# The DUF4255 Interface: Residue Swaps in a Designed Minibinder

The target is a DUF4255 domain-containing protein from Bacteroidales.

Target sequence: MEEFNITEYVRKIQQSLKVTSGYEFCRISDPKAMEEVIQNSKRCDRFFALDDSQEGMIFQGDGGGWFEHRPVVIFLLGKLSKWPDMTGRERILNEMRSIYRKIVSRLIRDQEHVEALAYLADDSIPFDEIPGEFAGGTAGLFFTFTVDIPLNLEYNGADWQ

Starting binder design: SNRFTLKLTAFRYTLYAWASKEPTEEEQKELIREVFADVEEAPEVELPIRGSDGAYEAIGKIVRLLRDHPEALDRASAALDELRS

The predicted pose of the binder on its target:
């Protein structure tokens, strides 16, 4: 692979982090799609979702190179056995907060090993917690980071008529 | 910024949950007016009163308007806090 692929990178994180290796990985583009994935999954009660709805841009950096600015949003969600369940909710939130920190640790380390991640575009990786009511009894959080992916935009006349 | 992306995402998901409670047309209009109160040419966007598919389309329009009017984000965030309570 010659180009950095965010979906592949995030899927690899889900698969290789021991605690999330059993989570259901999904790509979602809106809250209804998220609700449907959660409601239709009968075998899995833990979800690792990548939001596909984010806008990006191509820009030229100070050194003249070209980059693709890509926001990334990841949801870490768990079903509750009943609703409301404040003890179960707290347990799931503690689980997801721990996972979030481990993923952030991986992102920081990968800045030295993955060229695209050398350019994390912001000095913060914020998170927020999802109200369970839209998904009918889930708890969890989502967080975001942004990468500036170096691009090769060399013109190739063979692509054109 | 990451904070803008986070708040926008929180807005989309909180608004979906609120729309699922079937707010009246007047409640929908009031939310739009409050969110875009500082925008000089306030948009005319109505959330559908019925049907989740219509709500998705309206939410998408509101999200695009927030991307075009980042000055509305603080009010949108405040409106979300009220909807979450």
């Amino acid at each position: 692979m010659e180009e950095f692929n965010i979906t592949e990178y995030v899927r690899k994180i889900q698969q290789s982090l021991k605690v999330t290796s059993g989570y259901e990985f999904c790509r979602i583009s809106d809250p209804k799609a998220m609700e449907e994935v959660i409601q239709n999954s009968k075998r899995c009660d833990r979800f690792f979702a990548l939001d596909d709805s984010q806008e990006g841009m191509i820009f030229q950096g100070d050194g003249g190179g070209w980059f693709e600015h890509r926001p990334v949003v990841i949801f870490l969600l768990g079903k509750l056995s009943k609703w409301p369940d404040m003890t179960g909710r707290e347990r799931i939130l503690n689980e997801m907060r721990s996972i979030y920190r481990k993923i952030v640790s991986r992102l920081i380390r990968d800045q030295e090993h993955v060229e695209a991640l050398a350019y994390l575009a912001d000095d913060s990786i914020p998170f927020d917690e999802i109200p369970g009511e839209f998904a009918g009894g889930t708890a969890g959080l989502f967080f975001t980071f942004t990468v500036d992916i170096p691009l090769n935009l060399e013109y190739n006349g063979a692509d054109w008529q | 910024s990451n904070r803008f992306t986070l708040k926008l995402t929180a807005f989309r998901y909180t608004l979906y949950a609120w729309a699922s409670k079937e707010p009246t047309e007047e409640e929908q209009k009031e939310l739009i007016r409050e969110v875009f109160a500082d925008v000089e040419e306030a948009p005319e966007v109505e959330l559908p009163i019925r049907g989740s598919d219509g709500a998705y389309e309206a939410i998408g329009k509101i999200v695009r308007l927030l991307r075009d009017h980042p000055e509305a984000l603080d009010r949108a965030s405040a409106a979300l806090d009220e909807l979450r309570s």

Every structure and outcome below was computed, not measured: binding was judged only from a model's confidence in the interface it predicted.

## Helix 1 at position 10, helix 2 at position 30

Trial 1 made one swap in the starting design, A10G on the binder's helix 1. It was predicted to be very harmful, and the starting design stayed the running best. A10 had only grazed the target's D128 and F142, and with G10 the model no longer settled on a confident pose. Glycine removes the small methyl group and tends to loosen helices, so the damage may have come from the helix as much as from the lost contact.

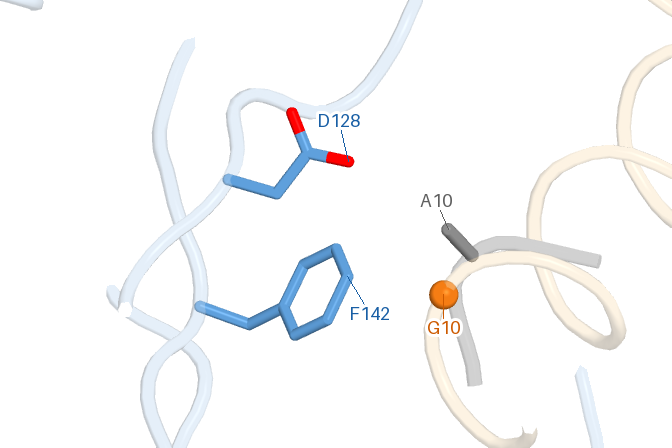
Close-up of A10G laid onto the earlier design's pose, with the old side chain in gray, the new one in orange and the target's D128 and F142 in blue. Dashes in these pictures mark polar contacts in a single prediction; the discussion ignores those that don't recur across predictions.

Trial 2 tested E30Q, on the binder's helix 2. The swap was predicted to be helpful and was carried forward. Neither E30 nor Q30 held a steady contact with the target, so the contacts do not explain the gain. What changed chemically was the loss of one negative charge, with the side chain staying polar and similar in size.

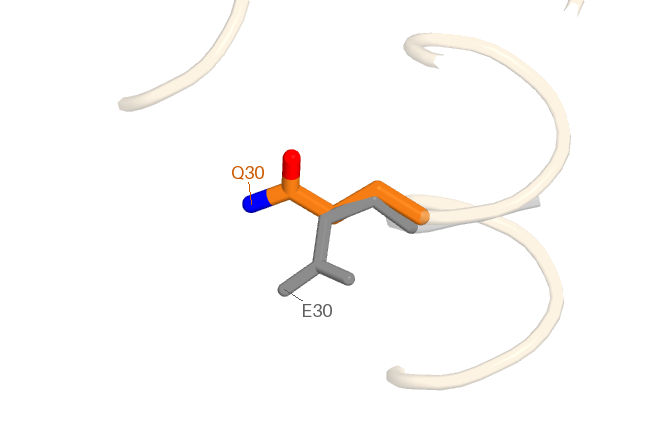
Close-up of E30Q, with no target residue close enough to be drawn.

## The edge around the target's D30 and K32

Trial 3 swapped Y56L, on the binder's helix 4. Computed binding went up plainly, and L56 joined the running best. Y56 had packed against the target's D30; L56 packed against both D30 and K32. Elsewhere, the binder's K21 now also packed against the target's E133. A plausible reason is that the smaller, aliphatic leucine sat well beside the carbon chain of K32.

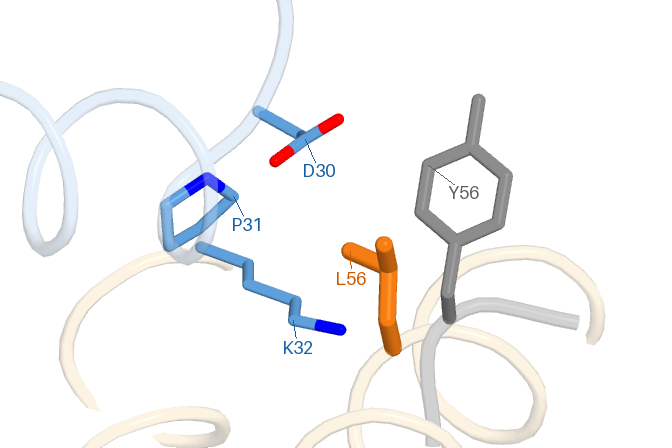
Close-up of Y56L, with the target's D30, P31 and K32.

Trial 4 swapped D53T, in a binder loop. It was predicted to be harmless, with computed binding about level, and the running best kept D53. The aspartate had formed a salt bridge with the target's K32, whereas T53 only brushed that lysine. The binder's K21 also lost its salt bridge with E133, while N2 gained packing against D122. Neither salt bridge, then, seemed to be decisive for the prediction.

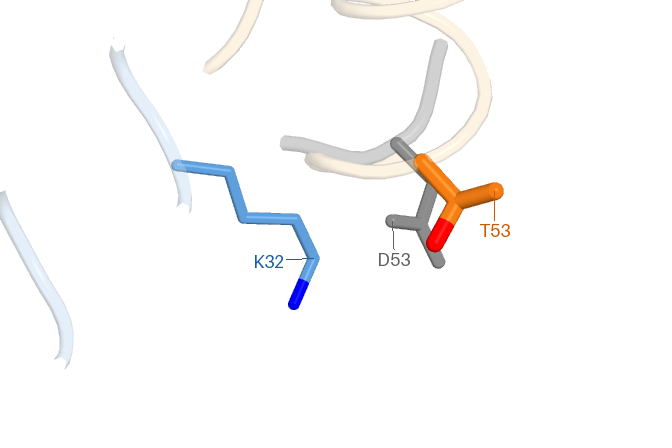
Close-up of D53T, with the target's K32.

## The hydrophobic face of helix 1

Trial 5 combined three swaps in the binder: L6V on helix 1, and S52D and D53F in the loop. Together they were predicted to be very harmful, and none was kept. Before the swaps, L6 had packed against the target's P126, F127, D128 and F142, S52 had packed against K32, and D53 had formed its salt bridge with K32. Afterwards there was no reliable pose in which to read contacts. Valine is smaller than leucine and may have filled the hydrophobic site less well, but the trial cannot separate that from the loop changes.

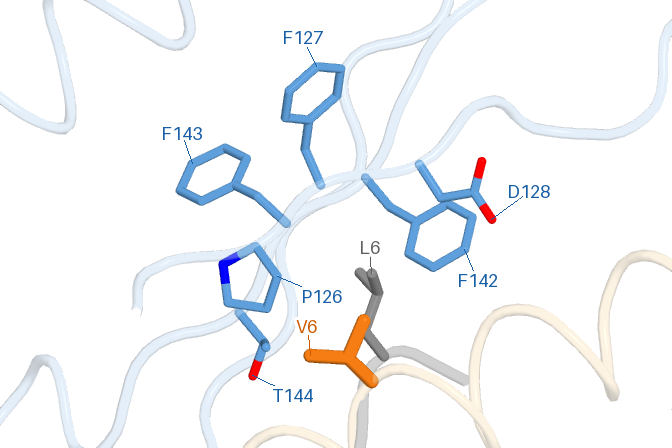
Close-up of L6V laid onto the earlier design's pose, with the target's P126, F127, D128, F142, F143 and T144.

Trial 6 returned to A10G, now in a running best that carried Q30 and L56. Computed binding again went down sharply, and A10 was retained. In this background A10 packed against the target's F142; with G10, confidence in the pose was lost once more. The repeat fits the earlier inference that this helix position needs at least a methyl group.

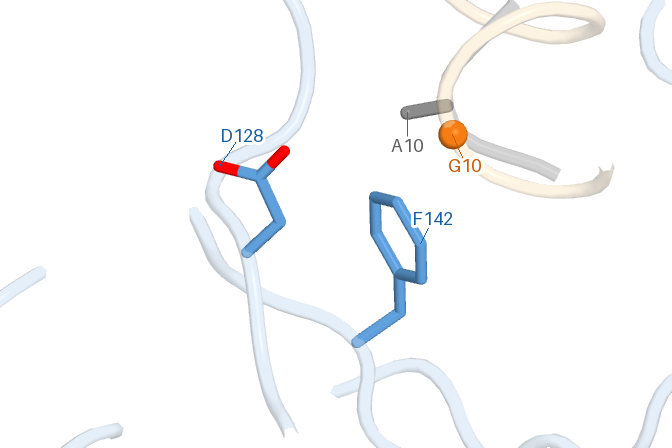
Close-up of A10G laid onto the earlier design's pose, with the target's D128 and F142.

Trial 7 swapped Y13F on helix 1. The change was predicted to be harmless, leaving computed binding about where it was, and Y13 stayed in the running best. Y13 had packed against the target's P31, M34, F75, I130 and F134, and F13 kept all of these except I130. The binder's A17 and R84 both gained contacts with E133, R84 through a salt bridge. The aromatic ring probably mattered more here than the hydroxyl group.

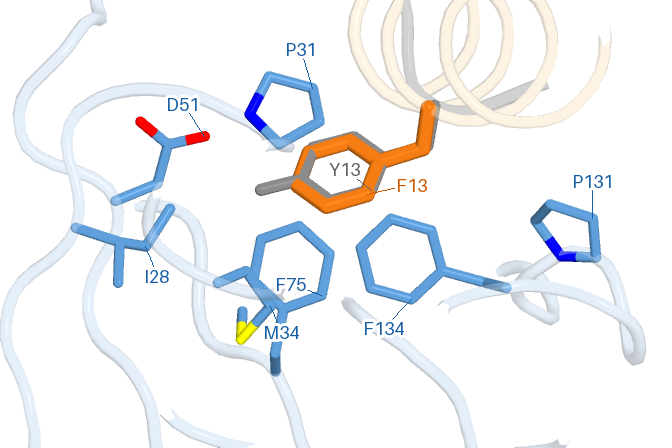
Close-up of Y13F, with the target's I28, P31, M34, D51, F75, P131 and F134.

## Helix 4 and the binder's outer positions

Trial 8 paired E34Q on the binder's helix 2 with L56N on helix 4. The pair was predicted to be helpful, and both swaps entered the running best. Position 34 had no steady target contact before or after. At position 56, leucine's packing against D30 and K32 was kept, and N56 added a hydrogen bond to D30 and another to the backbone of K32. These polar contacts may account for some of the gain, but E34Q was never tested alone. The gain also came despite K21 losing its contacts with E133.

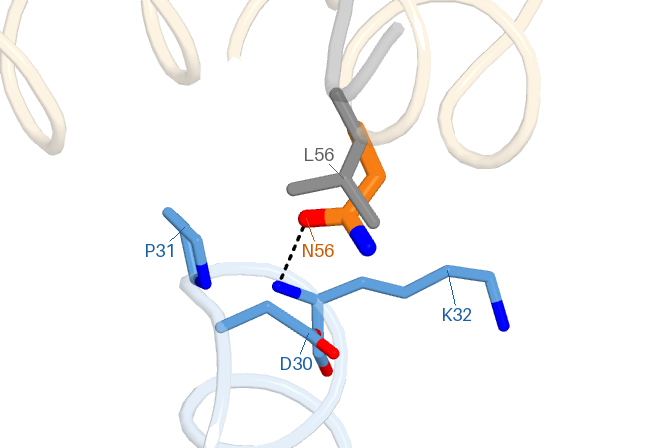
Close-up of L56N, with the target's D30, P31 and K32.

Trial 9 made three swaps in the binder: L31A on helix 2, P48M on helix 3 and A79R on helix 5. Computed binding went up again, and all three were carried forward. None of these positions held a steady target contact before or after, so the contacts leave the improvement unexplained. Around them, R12 began packing against the target's D30 and Y16 regained F134, while S52 and D53 lost their contacts with K32.

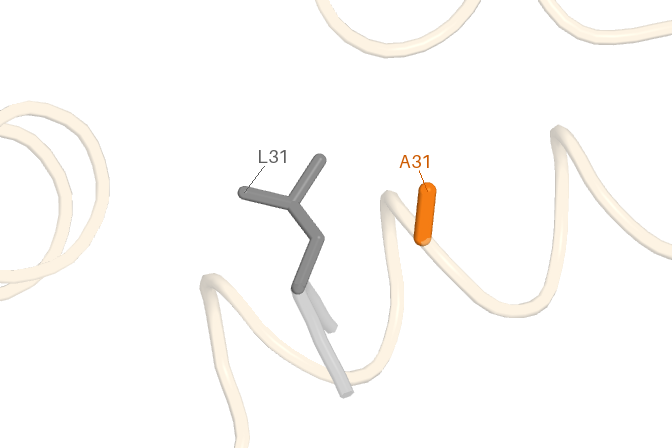
Close-up of L31A, with the old binder laid onto the new pose and no target residue close enough to be drawn.

## Helix 1 and helix 4 across the target's surface

Trial 10 combined L6W and Y16V, both on the binder's helix 1. The pair was predicted to be very harmful, and the running best was unchanged. L6 had packed against P126, F127, D128 and F142 of the target; Y16 had packed against P31, K32, E35 and F134 and hydrogen-bonded to E35. No confident pose remained after the swaps. Tryptophan is much bulkier than leucine, and valine cannot replace tyrosine's hydrogen bond, but the two effects cannot be told apart.

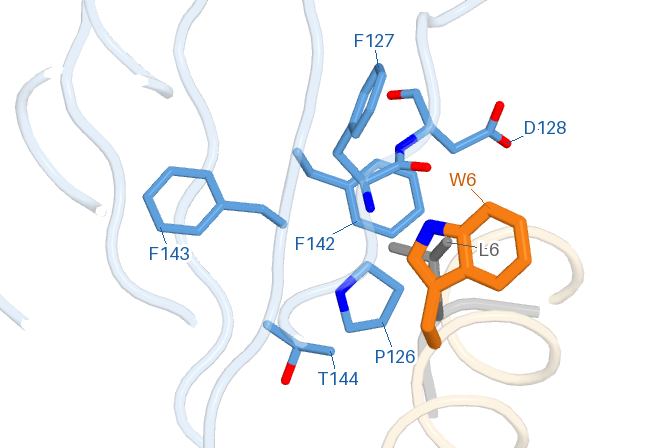
Close-up of L6W, with the target's P126, F127, D128, F142, F143 and T144.

Trial 11 combined R12Y on helix 1 with N56Y on helix 4. Together they were predicted to be harmless, and the running best kept R12 and N56. Y12 packed against the target's D30 and P31, just as R12 had. Y56 kept its packing against K32 but lost the contacts with D30 and the hydrogen bond to the K32 backbone. Tyrosine's large surface may have made up for the lost polar contacts, at least in this pairing.

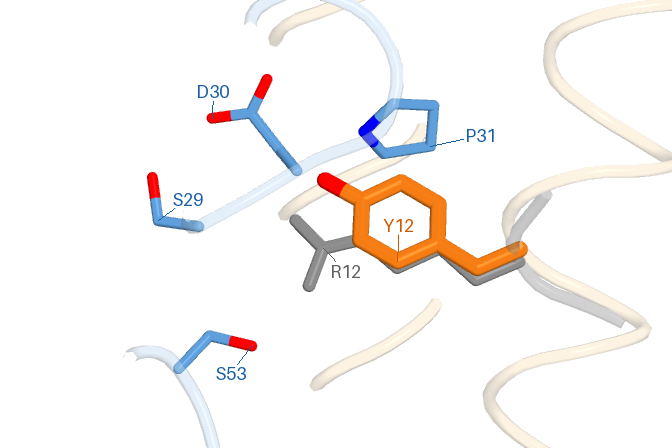
Close-up of R12Y, with the target's S29, D30, P31 and S53.

Trial 12 tested L6F alone on helix 1. Computed binding went down sharply, and L6 was retained. F6 still packed against the same four target residues as L6: P126, F127, D128 and F142. The contacts therefore do not explain the drop, though the larger, flat ring may simply have fitted this site less well than leucine.

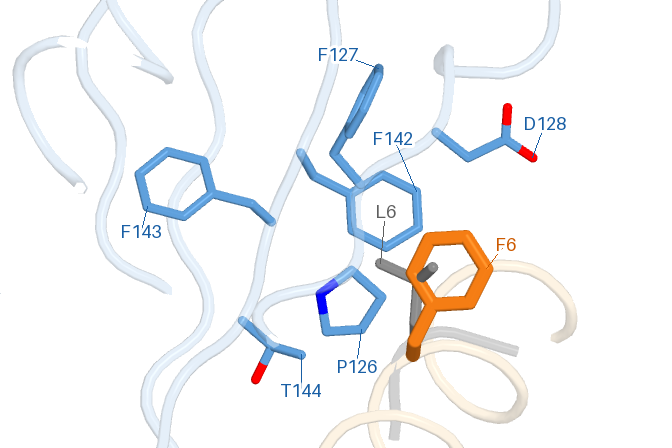
Close-up of L6F, with the target's P126, F127, D128, F142, F143 and T144.

Trial 13 joined N2D and Y13F on helix 1 with N56D on helix 4. The set was predicted to be very harmful, and the running best stood. N2 had made a backbone hydrogen bond to the target's D122, side-chain hydrogen bonds to T146 and the S124 backbone, and packing contacts around them; D2 kept only P126. F13 held its neighbors, whereas D56 lost N56's hydrogen bonds and sat near the like-charged D30. Added negative charge beside an acidic surface is a likely reason, since Y13F alone had been harmless, but the two aspartates were not separated.

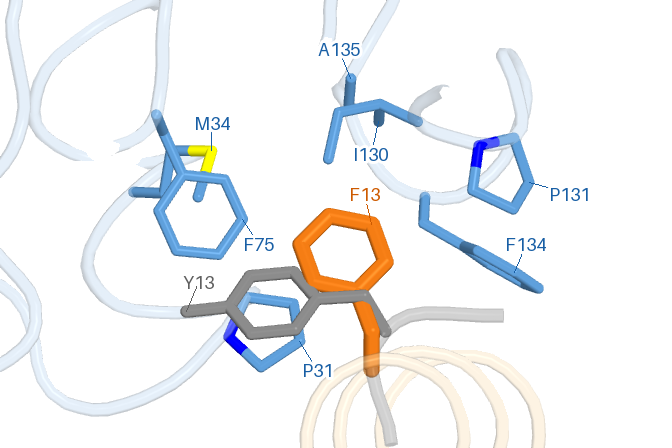
Close-up of Y13F, with the target's P31, M34, F75, I130, P131, F134 and A135.

Trial 14 swapped K21R near the end of helix 1. It was predicted to be very harmful, and K21 stayed. The lysine had packed against the target's E133 and formed a salt bridge with it; with R21 the model had no pose it trusted. Arginine carries the same positive charge, so charge does not explain the result, and the contacts offer no clear alternative.

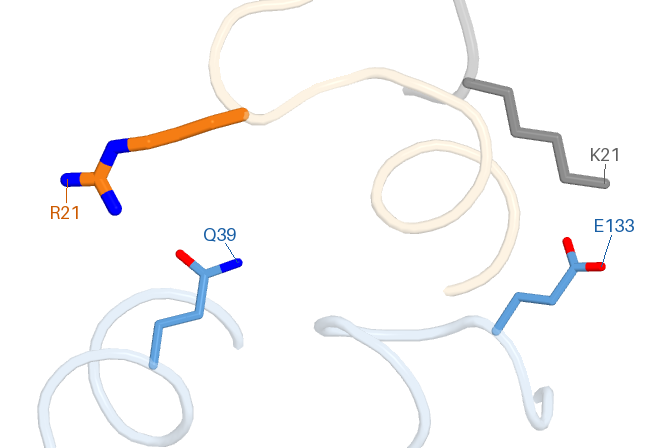
Close-up of K21R laid onto the earlier design's pose, with the target's Q39 and E133.

Trial 15 combined M48P on helix 3 with N56Y on helix 4. The pair was predicted to be very harmful, and neither swap was kept. Position 48 touched nothing on the target in either form. Y56 again packed only against K32, without N56's hydrogen bonds, and N2 gained a backbone hydrogen bond to D123. N56Y had been tolerated beside R12Y, so its lost contacts are not a sufficient explanation. M48P or the particular combination may be responsible.

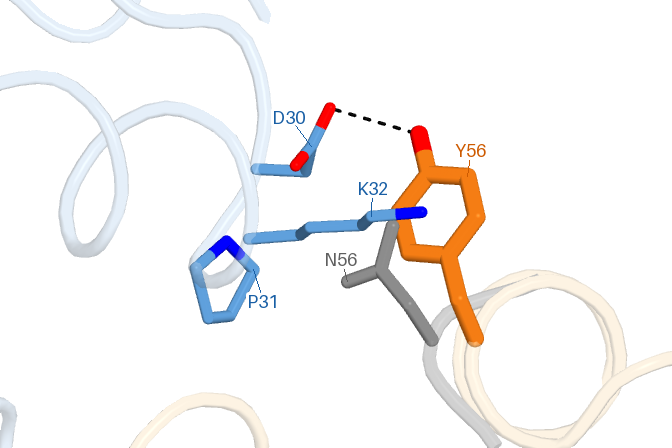
Close-up of N56Y, with the target's D30, P31 and K32.

Trial 16 combined Y13M on helix 1 with R64F and R67A on helix 4. Computed binding went down sharply, and the running best was unchanged. The binder shifted on the target, and none of the three new residues held a steady contact. Lost with the old residues were Y13's packing against P31, M34, F75 and F134, and R67's salt bridge with E55 and hydrogen bond to the S53 backbone. Methionine has no aromatic ring and alanine no charge, which may both have contributed, but the swaps were not tested apart.

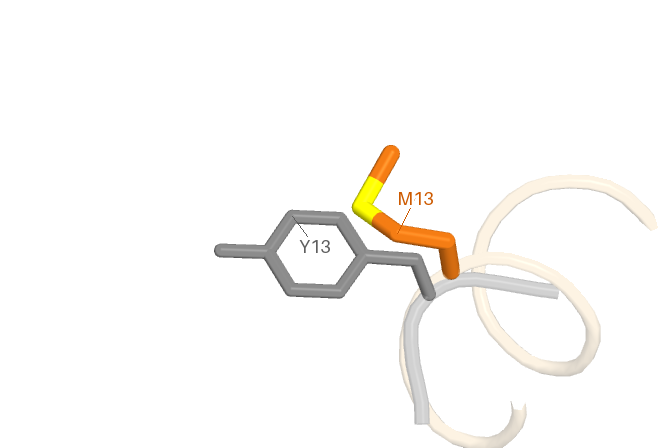
Close-up of Y13M, with the old binder laid onto the new pose and no target residue close enough to be drawn.

## The overall best and what this target wants

The overall best was the design reached in trial 9. Relative to the start it carried E30Q, L31A, E34Q, P48M, Y56N and A79R, and its computed binding was far higher.

Final binder design: SNRFTLKLTAFRYTLYAWASKEPTEEEQKQAIRQVFADVEEAPEVELMIRGSDGANEAIGKIVRLLRDHPEALDRASARLDELRS

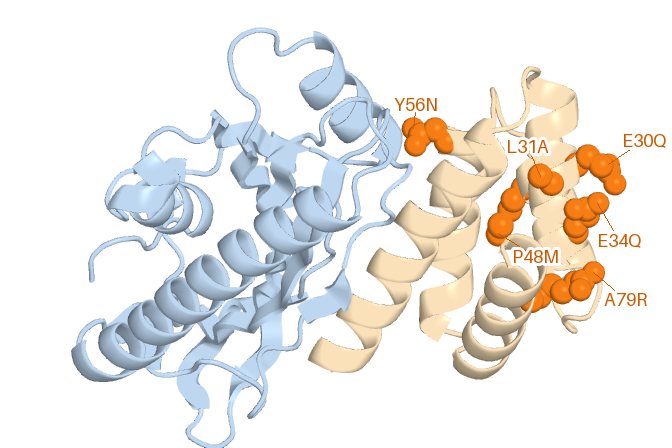
The whole final complex, with the target in pale blue, the binder in pale orange and the side chains that differ from the start as orange spheres.

The predictions favor a binder whose helix 1 carries most of the interface. Position 6 wants leucine against the target's P126, F127, D128 and F142: phenylalanine failed alone, and valine and tryptophan failed in combinations. Position 10 wants alanine rather than glycine. Position 13 wants an aromatic ring among P31, M34, F75 and F134, with tyrosine and phenylalanine about equal. Tyrosine is the safer choice at position 16, as is asparagine at position 2, though their replacements were tested only alongside other swaps. Position 21 favors lysine over arginine, for reasons the contacts do not show.

On helix 4, position 56 is more adaptable. Leucine improved on tyrosine, and asparagine, which can hydrogen-bond at D30 and K32, belongs to the best design. R67 is worth keeping for its charge pairing with E55, although its loss was not isolated. The arginine at position 12 and the aspartate at position 53 appear replaceable.

The main things to avoid are new acidic side chains near D122 and D30, and glycine within helix 1. Positions away from the target deserve attention too: E30Q was predicted to help without touching it, as was the set L31A, P48M and A79R, for reasons that remain open.